# Design review: a minibinder for an SRPBCC family protein

The target, an SRPBCC family protein from a Solirubrobacterales bacterium: MGDVVSQSIEIDAPIERVWDVVMDPDRLGEWVTIHEEVSDLPAGDLHKGSRFSQRLKLKGVPLKVRWEITECDPPNEALWMGEAAAGAKARIAYELSERDGVTVFGYENEFELPAGRLGKLAGRAFNAMSGDREAELSLARLKKVVEGG

The starting binder, 64 residues long: NEEDEDEDYSEEYYELYMNIYEALKKKLKENEGLSDEARKIFYKSLKALERYFKKYKEYKKKQQ

Backbone model:
Amino acid sequence: MGDVVSQSIEIDAPIERVWDVVMDPDRLGEWVTIHEEVSDLPAGDLHKGSRFSQRLKLKGVPLKVRWEITECDPPNEALWMGEAAAGAKARIAYELSERDGVTVFGYENEFELPAGRLGKLAGRAFNAMSGDREAELSLARLKKVVEGG
Amino acid sequence: NEEDEDEDYSEEYYELYMNIYEALKKKLKENEGLSDEARKIFYKSLKALERYFKKYKEYKKKQQ
Repeated sequence: MGDVVSQSIEIDAPIERVWDVVMDPDRLGEWVTIHEEVSDLPAGDLHKGSRFSQRLKLKGVPLKVRWEITECDPPNEALWMGEAAAGAKARIAYELSERDGVTVFGYENEFELPAGRLGKLAGRAFNAMSGDREAELSLARLKKVVEGG
Repeated sequence: NEEDEDEDYSEEYYELYMNIYEALKKKLKENEGLSDEARKIFYKSLKALERYFKKYKEYKKKQQ
């Protein structure tokens, strides 16, 4: 399918504080390097079934993703499933645990371009563009935001 | 030439593919740490996308 980006980071903060930041769409711009804007946000905290839209720029490609939260087990686990133009799909998974008073934040994403021979070829090119650093930078920003706040 | 005939010529696909095309061109221009394999894939994709855009124009003329 598409390439999976999987990284983790240790954050010196209580797990609930990390959870509250990463599950707050209004705070995505504080740490997600590719984030541009959210829209259609539901009232209150996100939960299973919550839906909203995010505009982002992935490897230079603007995308508007319509997210649904399909799993939400605070403060440990969330799964974001997304659809974008032309049948493109996205998935983001958060996995949090606490070890010796330190939060381990696991982050995984996957973006899949449309089917078809051109879509697969363009998808291979898209996946070959360097993007590993974006997740690394975002996690570093998250650590700073949570720890410095 | 099944690749050309199987493609979706809606504006939605065109816009996505054009955005990918522009991103790939920018990455090649920046010459930023691309492996030889990545360069080959980029070049092949750019050529395929350029053919798609030509076909898109012809498809839209038939729609008029």

The site is largely hydrophobic. A target helix presents Leu118, Leu121, Ala122 and Ala125, bordered by Arg117 and Arg124 and flanked by loops bearing Pro114 and Met129. Alongside lie Val61, Pro62, Ala85 and Ala86. The binder covers this surface with two helices and an acidic N-terminal loop.

All structures here are modeled, so every binding effect is a prediction and not a measurement. Each design modifies the template, meaning the best binder so far. Residues cited with numbers of 59 or higher belong to the target, the rest to the binder.

## 1. Y17S

Tyr17, in the binder's first helix, lies against target Leu118 and Gly119. The Y17S replacement leaves predicted affinity about the same and is not adopted. Serine only grazes Leu118, but binder Tyr13 now engages that residue and Glu7 pairs with Arg117, which may compensate for the missing ring.

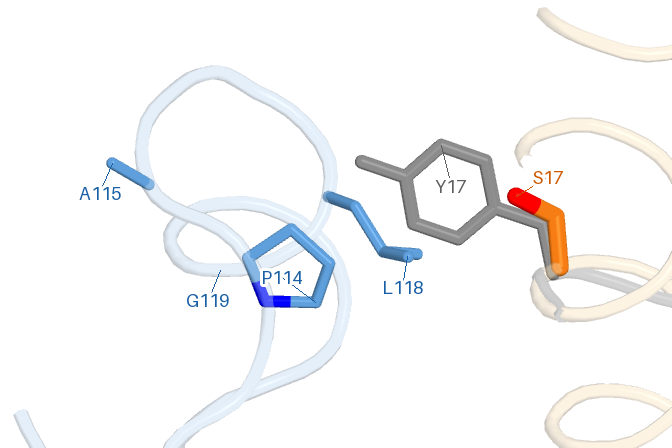
Y17S, with the old side chain gray, the new one orange, and target Pro114, Ala115, Leu118 and Gly119 blue. The close-ups each come from a single predicted structure, whose polar contacts are dashed; only those that persist from model to model count as bonds in the text.

## 2. E3K and S45R

Glu3 in the binder's loop touches target Arg117, while Ser45 in the second helix hydrogen-bonds to the Leu121 backbone. Together, the replacements are expected to weaken binding greatly, and no reliable bound arrangement emerges. Lysine might repel Arg117, or arginine might crowd the target helix.

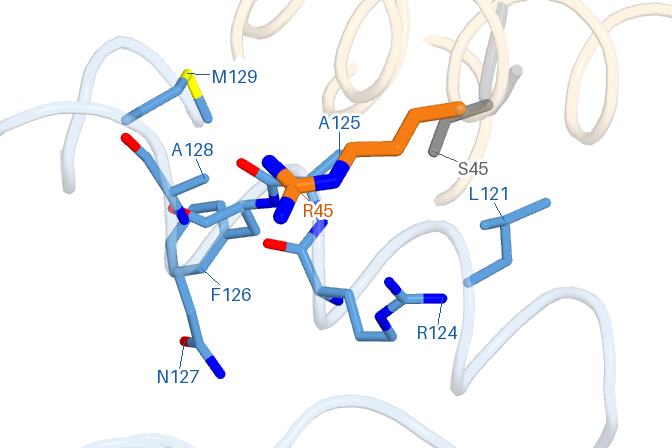
S45R, overlaid on the template's pose, near target Leu121, Arg124 and Ala125.

## 3. L24F

Leu24, in the first helix, rests on target Ala125 and Met129. Carrying L24F, the binder is predicted to bind better than the template. Phenylalanine keeps both partners and adds Ala122 and Phe126, suggesting that its ring fills hydrophobic space that leucine leaves open. This design becomes the template.

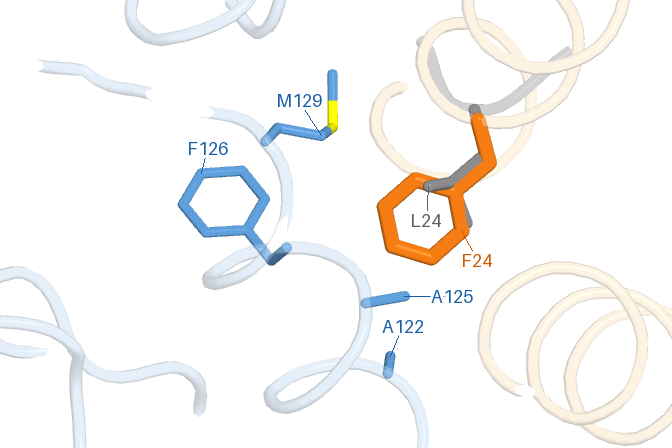
L24F among target Ala122, Ala125, Phe126 and Met129.

## 4. E3P and L16T

Glu3 forms a salt bridge with target Arg117, and first-helix Leu16 contacts Pro114. As a variant of the template, this design is a much weaker predicted binder. Proline makes no lasting contact, while threonine touches Ala86 and Pro114. The lost charge pair or threonine's poorer fit to a helix could contribute.

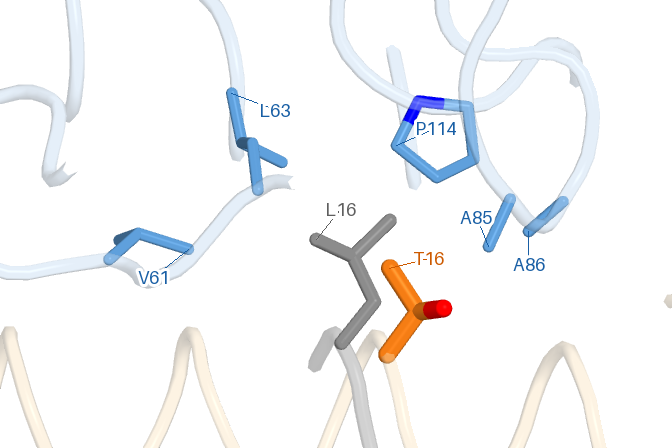
L16T near target Leu63, Ala86 and Pro114.

## 5. E12D

Glu12, early in the first helix, touches target Ala85 and hydrogen-bonds to the Ala86 backbone. Within the binder, E12D decreases predicted affinity. Aspartate retains the charge but holds no stable contact, probably because it is one methylene too short.

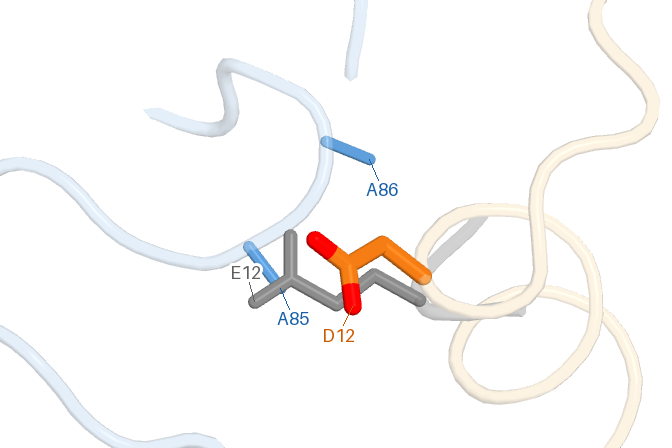
E12D beside target Ala85 and Ala86.

## 6. E3Y and Y17N

Glu3 pairs with target Arg117, while Tyr17 contacts Pro114 and Leu118 and hydrogen-bonds to the Gly119 backbone. These replacements are expected to weaken binding sharply, and the binder cannot be placed with confidence. Since serine is tolerated at position 17 in design 1, losing the ring may not be the whole explanation.

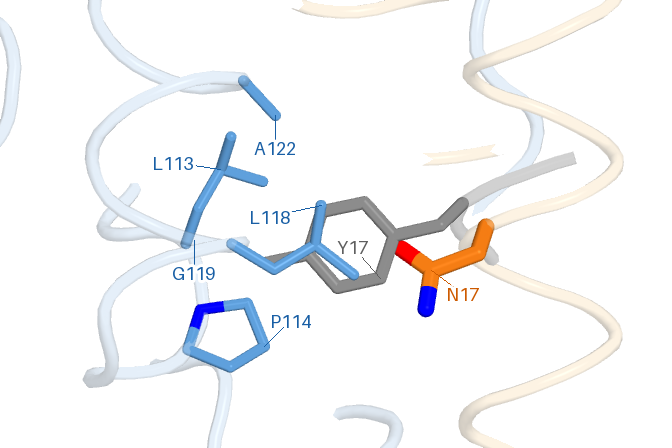
Y17N near target Pro114, Leu118 and Gly119.

## 7. N19H and S45A

First-helix Asn19 sits against target Pro62, and Ser45 bonds to the Leu121 backbone. With both replacements, the binder improves on the template in predicted binding. Histidine stays on Pro62, alanine brushes Leu121, Ala122 and Ala125, and binder Tyr17 reaches Ala122, although Glu3 loses its salt bridge.

A ring may suit the proline, and a methyl group the nonpolar helix face, but their contributions are not separated. Both enter the template.

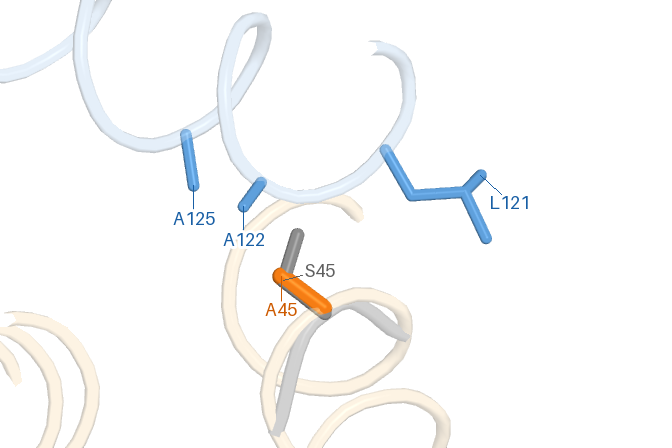
S45A facing target Leu121, Ala122 and Ala125.

## 8. Y17K and Y52D

Tyr17 touches target Pro114, Leu118 and Ala122, and second-helix Tyr52 also meets Leu118. This variant is predicted to be a far weaker binder than the template. It yields no dependable complex, plausibly because charged groups replace two rings around a hydrophobic side chain.

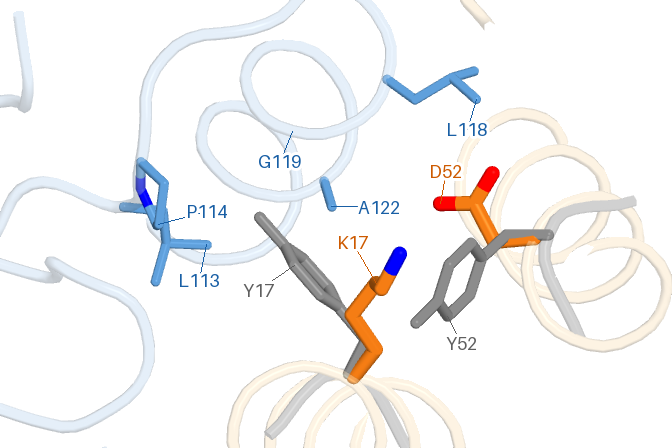
Y17K and Y52D with target Pro114, Leu118 and Ala122.

## 9. I41L

Ile41, in the second helix, lies against target Arg124 and Ala125. The I41L change does not appreciably alter predicted affinity. Leucine keeps both contacts, as seems natural for a side chain of similar size and character. The template retains isoleucine.

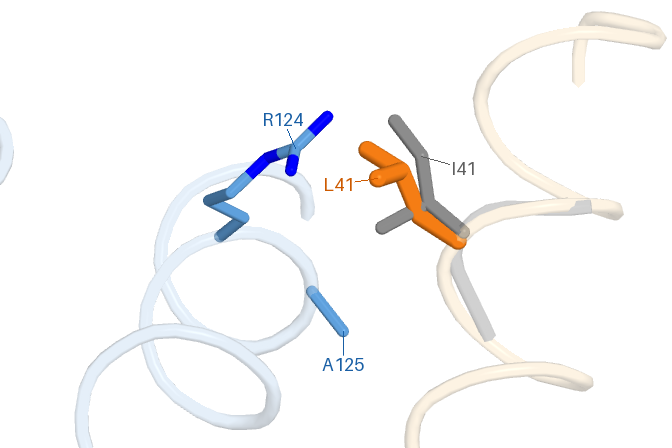
I41L beside target Arg124 and Ala125.

## 10. D6R, E12Q, F42Y and A45R

Loop residue Asp6 grazes target Arg117, and Glu12 holds Ala85 and Ala86. In the second helix, Phe42 contacts Ala125, Ala128 and Met129, while Ala45 skims the target helix. The four replacements are expected to weaken binding severely, leaving no credible placement. Arginine at position 45 also appears in design 2, making crowding a suspect, though neither design isolates it.

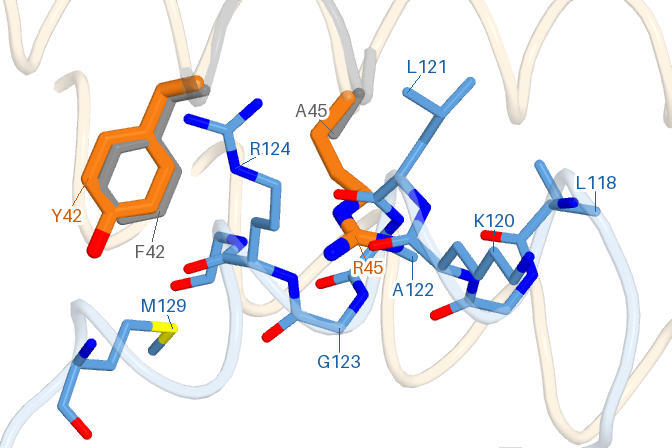
A45R and F42Y, overlaid on the template's pose, near target Leu121, Ala125 and Met129.

## 11. A23D and I41L

First-helix Ala23 lightly meets target Lys59, Val61 and Met129, and Ile41 contacts Arg124 and Ala125. Carrying both replacements, the binder is greatly impaired in predicted binding, and its position is uncertain. Because I41L alone is neutral, aspartate is the likely cause, perhaps through the cost of burying a charge beside Val61 and Met129.

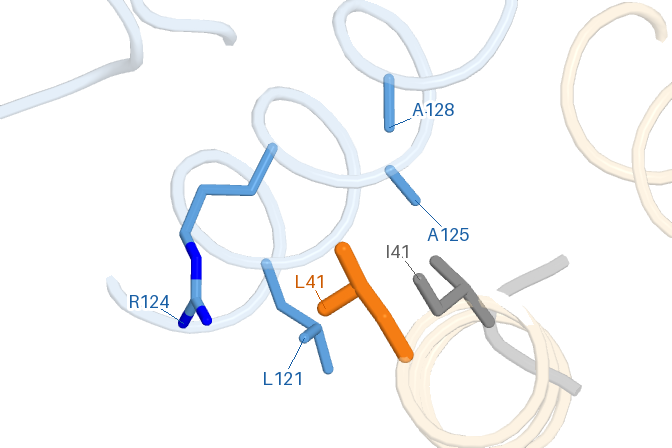
I41L near target Leu121, Arg124, Ala125 and Ala128.

## 12. I41L and F42L

Ile41 rests on target Arg124 and Ala125, and Phe42 on Ala125, Ala128 and Met129. As a variant of the template, the double replacement is a stronger predicted binder. Leu41 keeps the same partners, while Leu42 retains Ala125 and Met129.

Given design 9, the gain probably comes from F42L, alone or in concert with Leu41. No added contact explains it, though a smaller side chain may seat more easily. Both are carried forward.

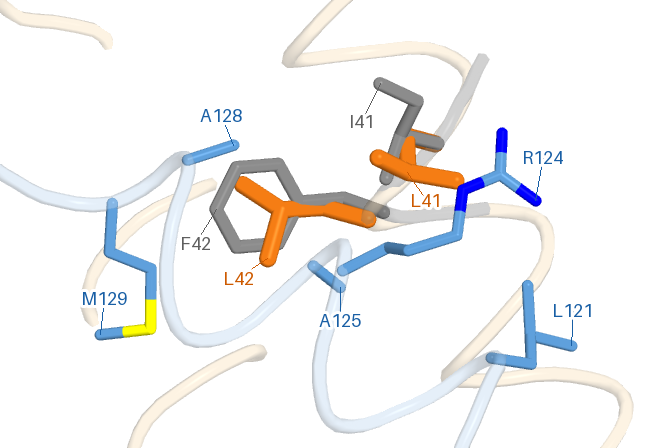
I41L and F42L along target Arg124, Ala125, Ala128 and Met129.

## 13. Y17W and H19E

Tyr17 contacts target Pro114 and Leu118, and His19 contacts Pro62. Within the binder, these changes lower predicted affinity. Tryptophan adds Gly119 and Ala122 and glutamate stays on Pro62, but binder Ile20 loses Leu113. The larger ring may disturb neighboring packing, or a carboxylate may suit the proline poorly.

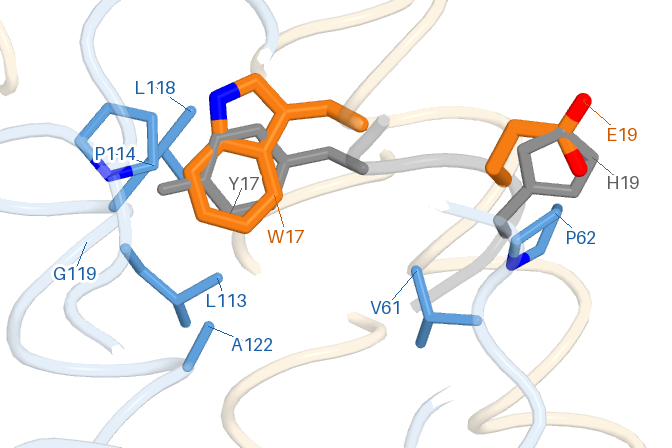
Y17W and H19E with target Pro62, Pro114, Leu118 and Ala122.

## 14. E12Y

Glu12 touches target Ala85 and bonds to the Ala86 backbone. E12Y is expected to weaken binding substantially. Tyrosine lies against Ala86 without that hydrogen bond. Taken with E12D, this suggests that the position needs both glutamate's reach and its hydrogen-bonding tip.

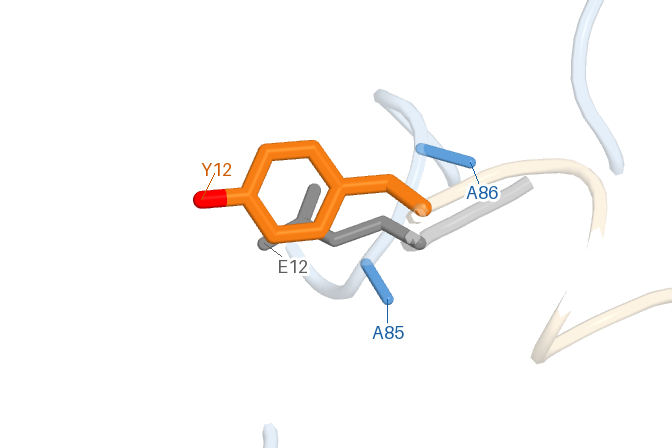
E12Y beside target Ala85 and Ala86.

## 15. E2P

Glu2, near the binder's N terminus, has no persistent target contact. Carrying E2P, the binder is essentially unchanged in predicted binding. Proline also stays clear of the target, which probably explains the indifference. The template stands.

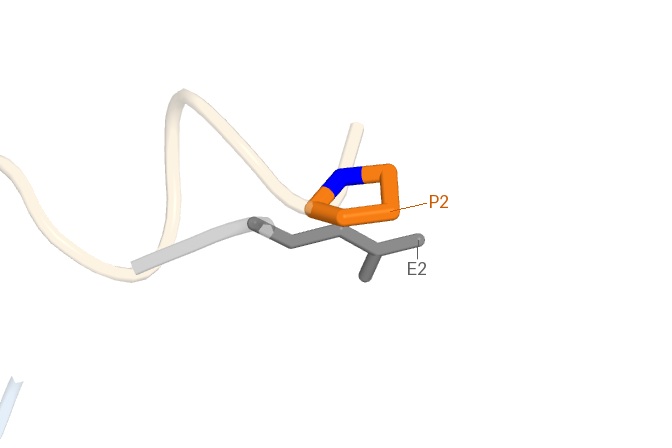
E2P, with no target residue close enough to draw.

## 16. E3M, E12D, L16M and A23N

Glu3 grazes target Arg117, Glu12 holds Ala85 and Ala86, Leu16 meets Pro114, and Ala23 skims Lys59, Val61 and Met129. This variant is a weaker predicted binder than the template. The methionines keep their predecessors' contacts and Asn23 bonds to the Lys59 backbone, but Asp12 lacks the Ala86 bond. E12D, unfavorable alone, could account for the decline.

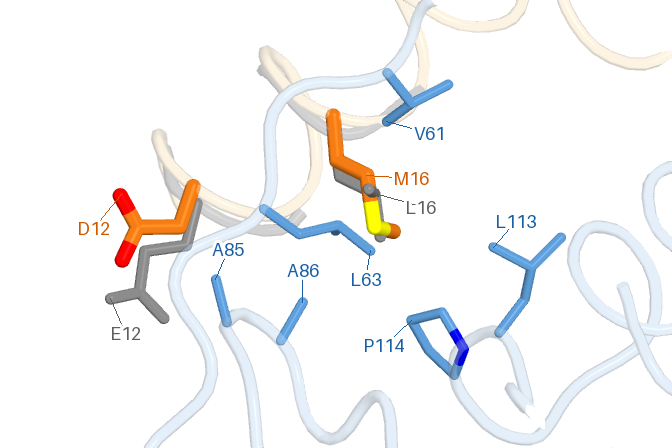
L16M and E12D near target Ala85, Ala86 and Pro114.

## 17. E2P, E7L, L16M and I20L

Loop residues Glu2 and Glu7 have no stable target partners. In the first helix, Leu16 touches target Pro114, and Ile20 touches Val61 and Leu113. Together, the changes increase predicted affinity, and all four enter the template.

Pro2 brushes Arg117, Leu7 covers Leu118, Met16 spans Leu63, Ala85, Ala86 and Pro114, and Leu20 shifts to Pro114 and Phe126. Binder Glu3 also gains Leu118 and Leu121, and Glu5 pairs with Arg117. Broader hydrophobic coverage is a plausible cause, but no single replacement can be credited. Met16 reaches only Pro114 in design 16, so its fit seems to depend on its neighbors.

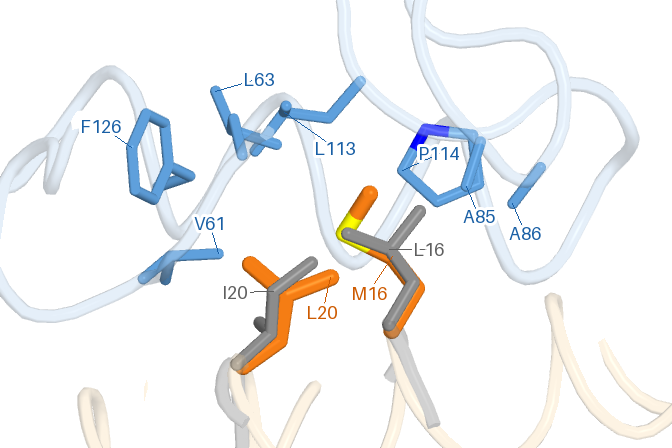
L16M and I20L among target Leu63, Ala85, Ala86, Pro114 and Phe126.

## 18. L34D

Leu34, in the loop between the binder's helices, makes only glancing contact with target Ala128 and Met129. L34D is expected to weaken binding drastically, and no trustworthy complex results. Such light contacts hardly explain this. Leucine may support the binder's own fold, or a charge may be unwelcome at this nonpolar edge.

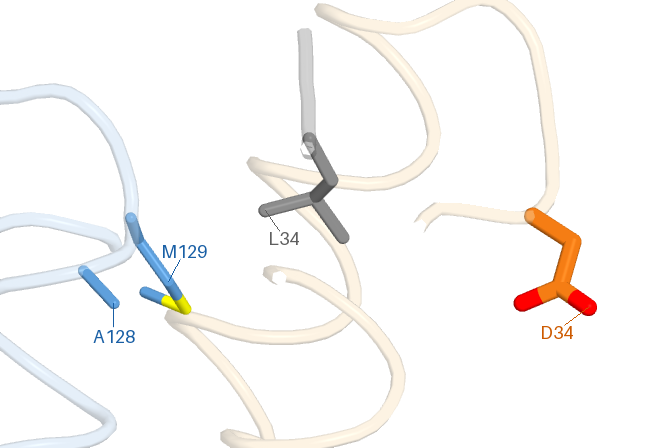
L34D, overlaid on the template's pose, near target Ala128 and Met129.

## 19. E12L and L20Y

Glu12 contacts target Ala85 and bonds to Ala86, while Leu20 meets Pro114 and Phe126. With these replacements, the binder falls far below the template in predicted binding. Leu12 touches both alanines but cannot make the hydrogen bond. Tyr20 trades Pro114 for Ala122, and binder Met16 loses Leu63 and Ala86. The missing bond, the added bulk or both could be responsible.

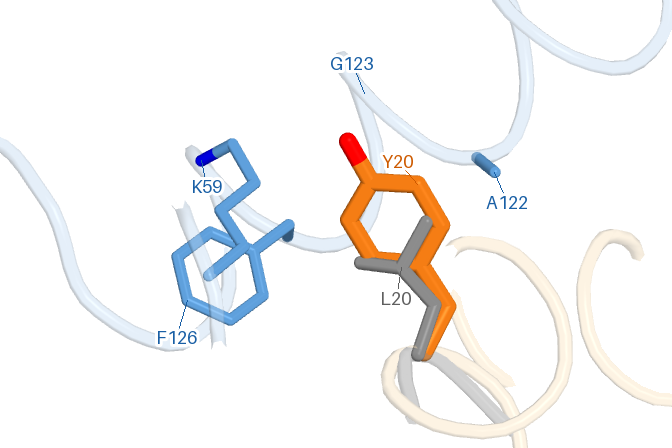
L20Y, with the template overlaid on the new pose, near target Lys59, Ala122 and Phe126.

## The final binder

The best is design 17: NPEDEDLDYSEEYYEMYMHLYEAFKKKLKENEGLSDEARKLLYKALKALERYFKKYKEYKKKQQ

It carries E2P, E7L, L16M, N19H, I20L, L24F, I41L, F42L and S45A. Its interface is modeled with confidence, and it is predicted to bind far better than the starting binder.

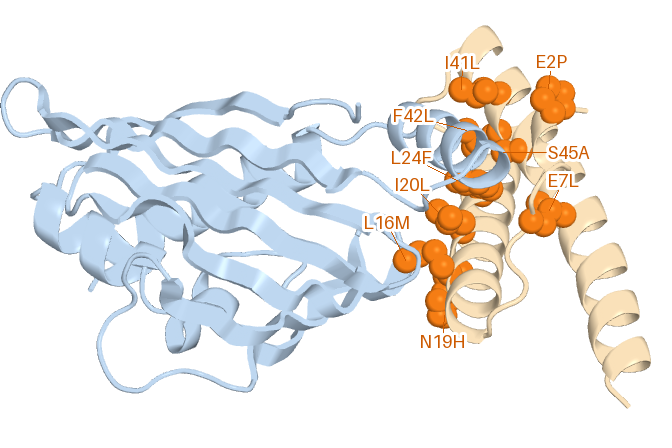
The final complex, with the target pale blue, the binder pale orange, and side chains that differ from the start as orange spheres.

## What this target wants

The predictions favor a broad hydrophobic face with a precise polar anchor: glutamate at binder position 12, bonded to the target's Ala86 backbone. They favor phenylalanine at 24 against Ala122, Ala125, Phe126 and Met129, and leucine at 42, tested alongside leucine at 41.

Supported only in combination are leucine at 7 on Leu118, methionine at 16 and leucine at 20 around Pro114, histidine at 19 on Pro62, and a small alanine at 45. Binder Tyr13 on Ala86, and Tyr17, Leu49 and Tyr52 around Leu118, extend the interface, although position 17 accepts serine in the starting binder.

The predictions disfavor replacing Glu12 or placing aspartate at 23 or 34. With less certainty, because other replacements accompany them, they also argue against arginine at 45, threonine at 16, tyrosine at 20, and charges at 17 and 52.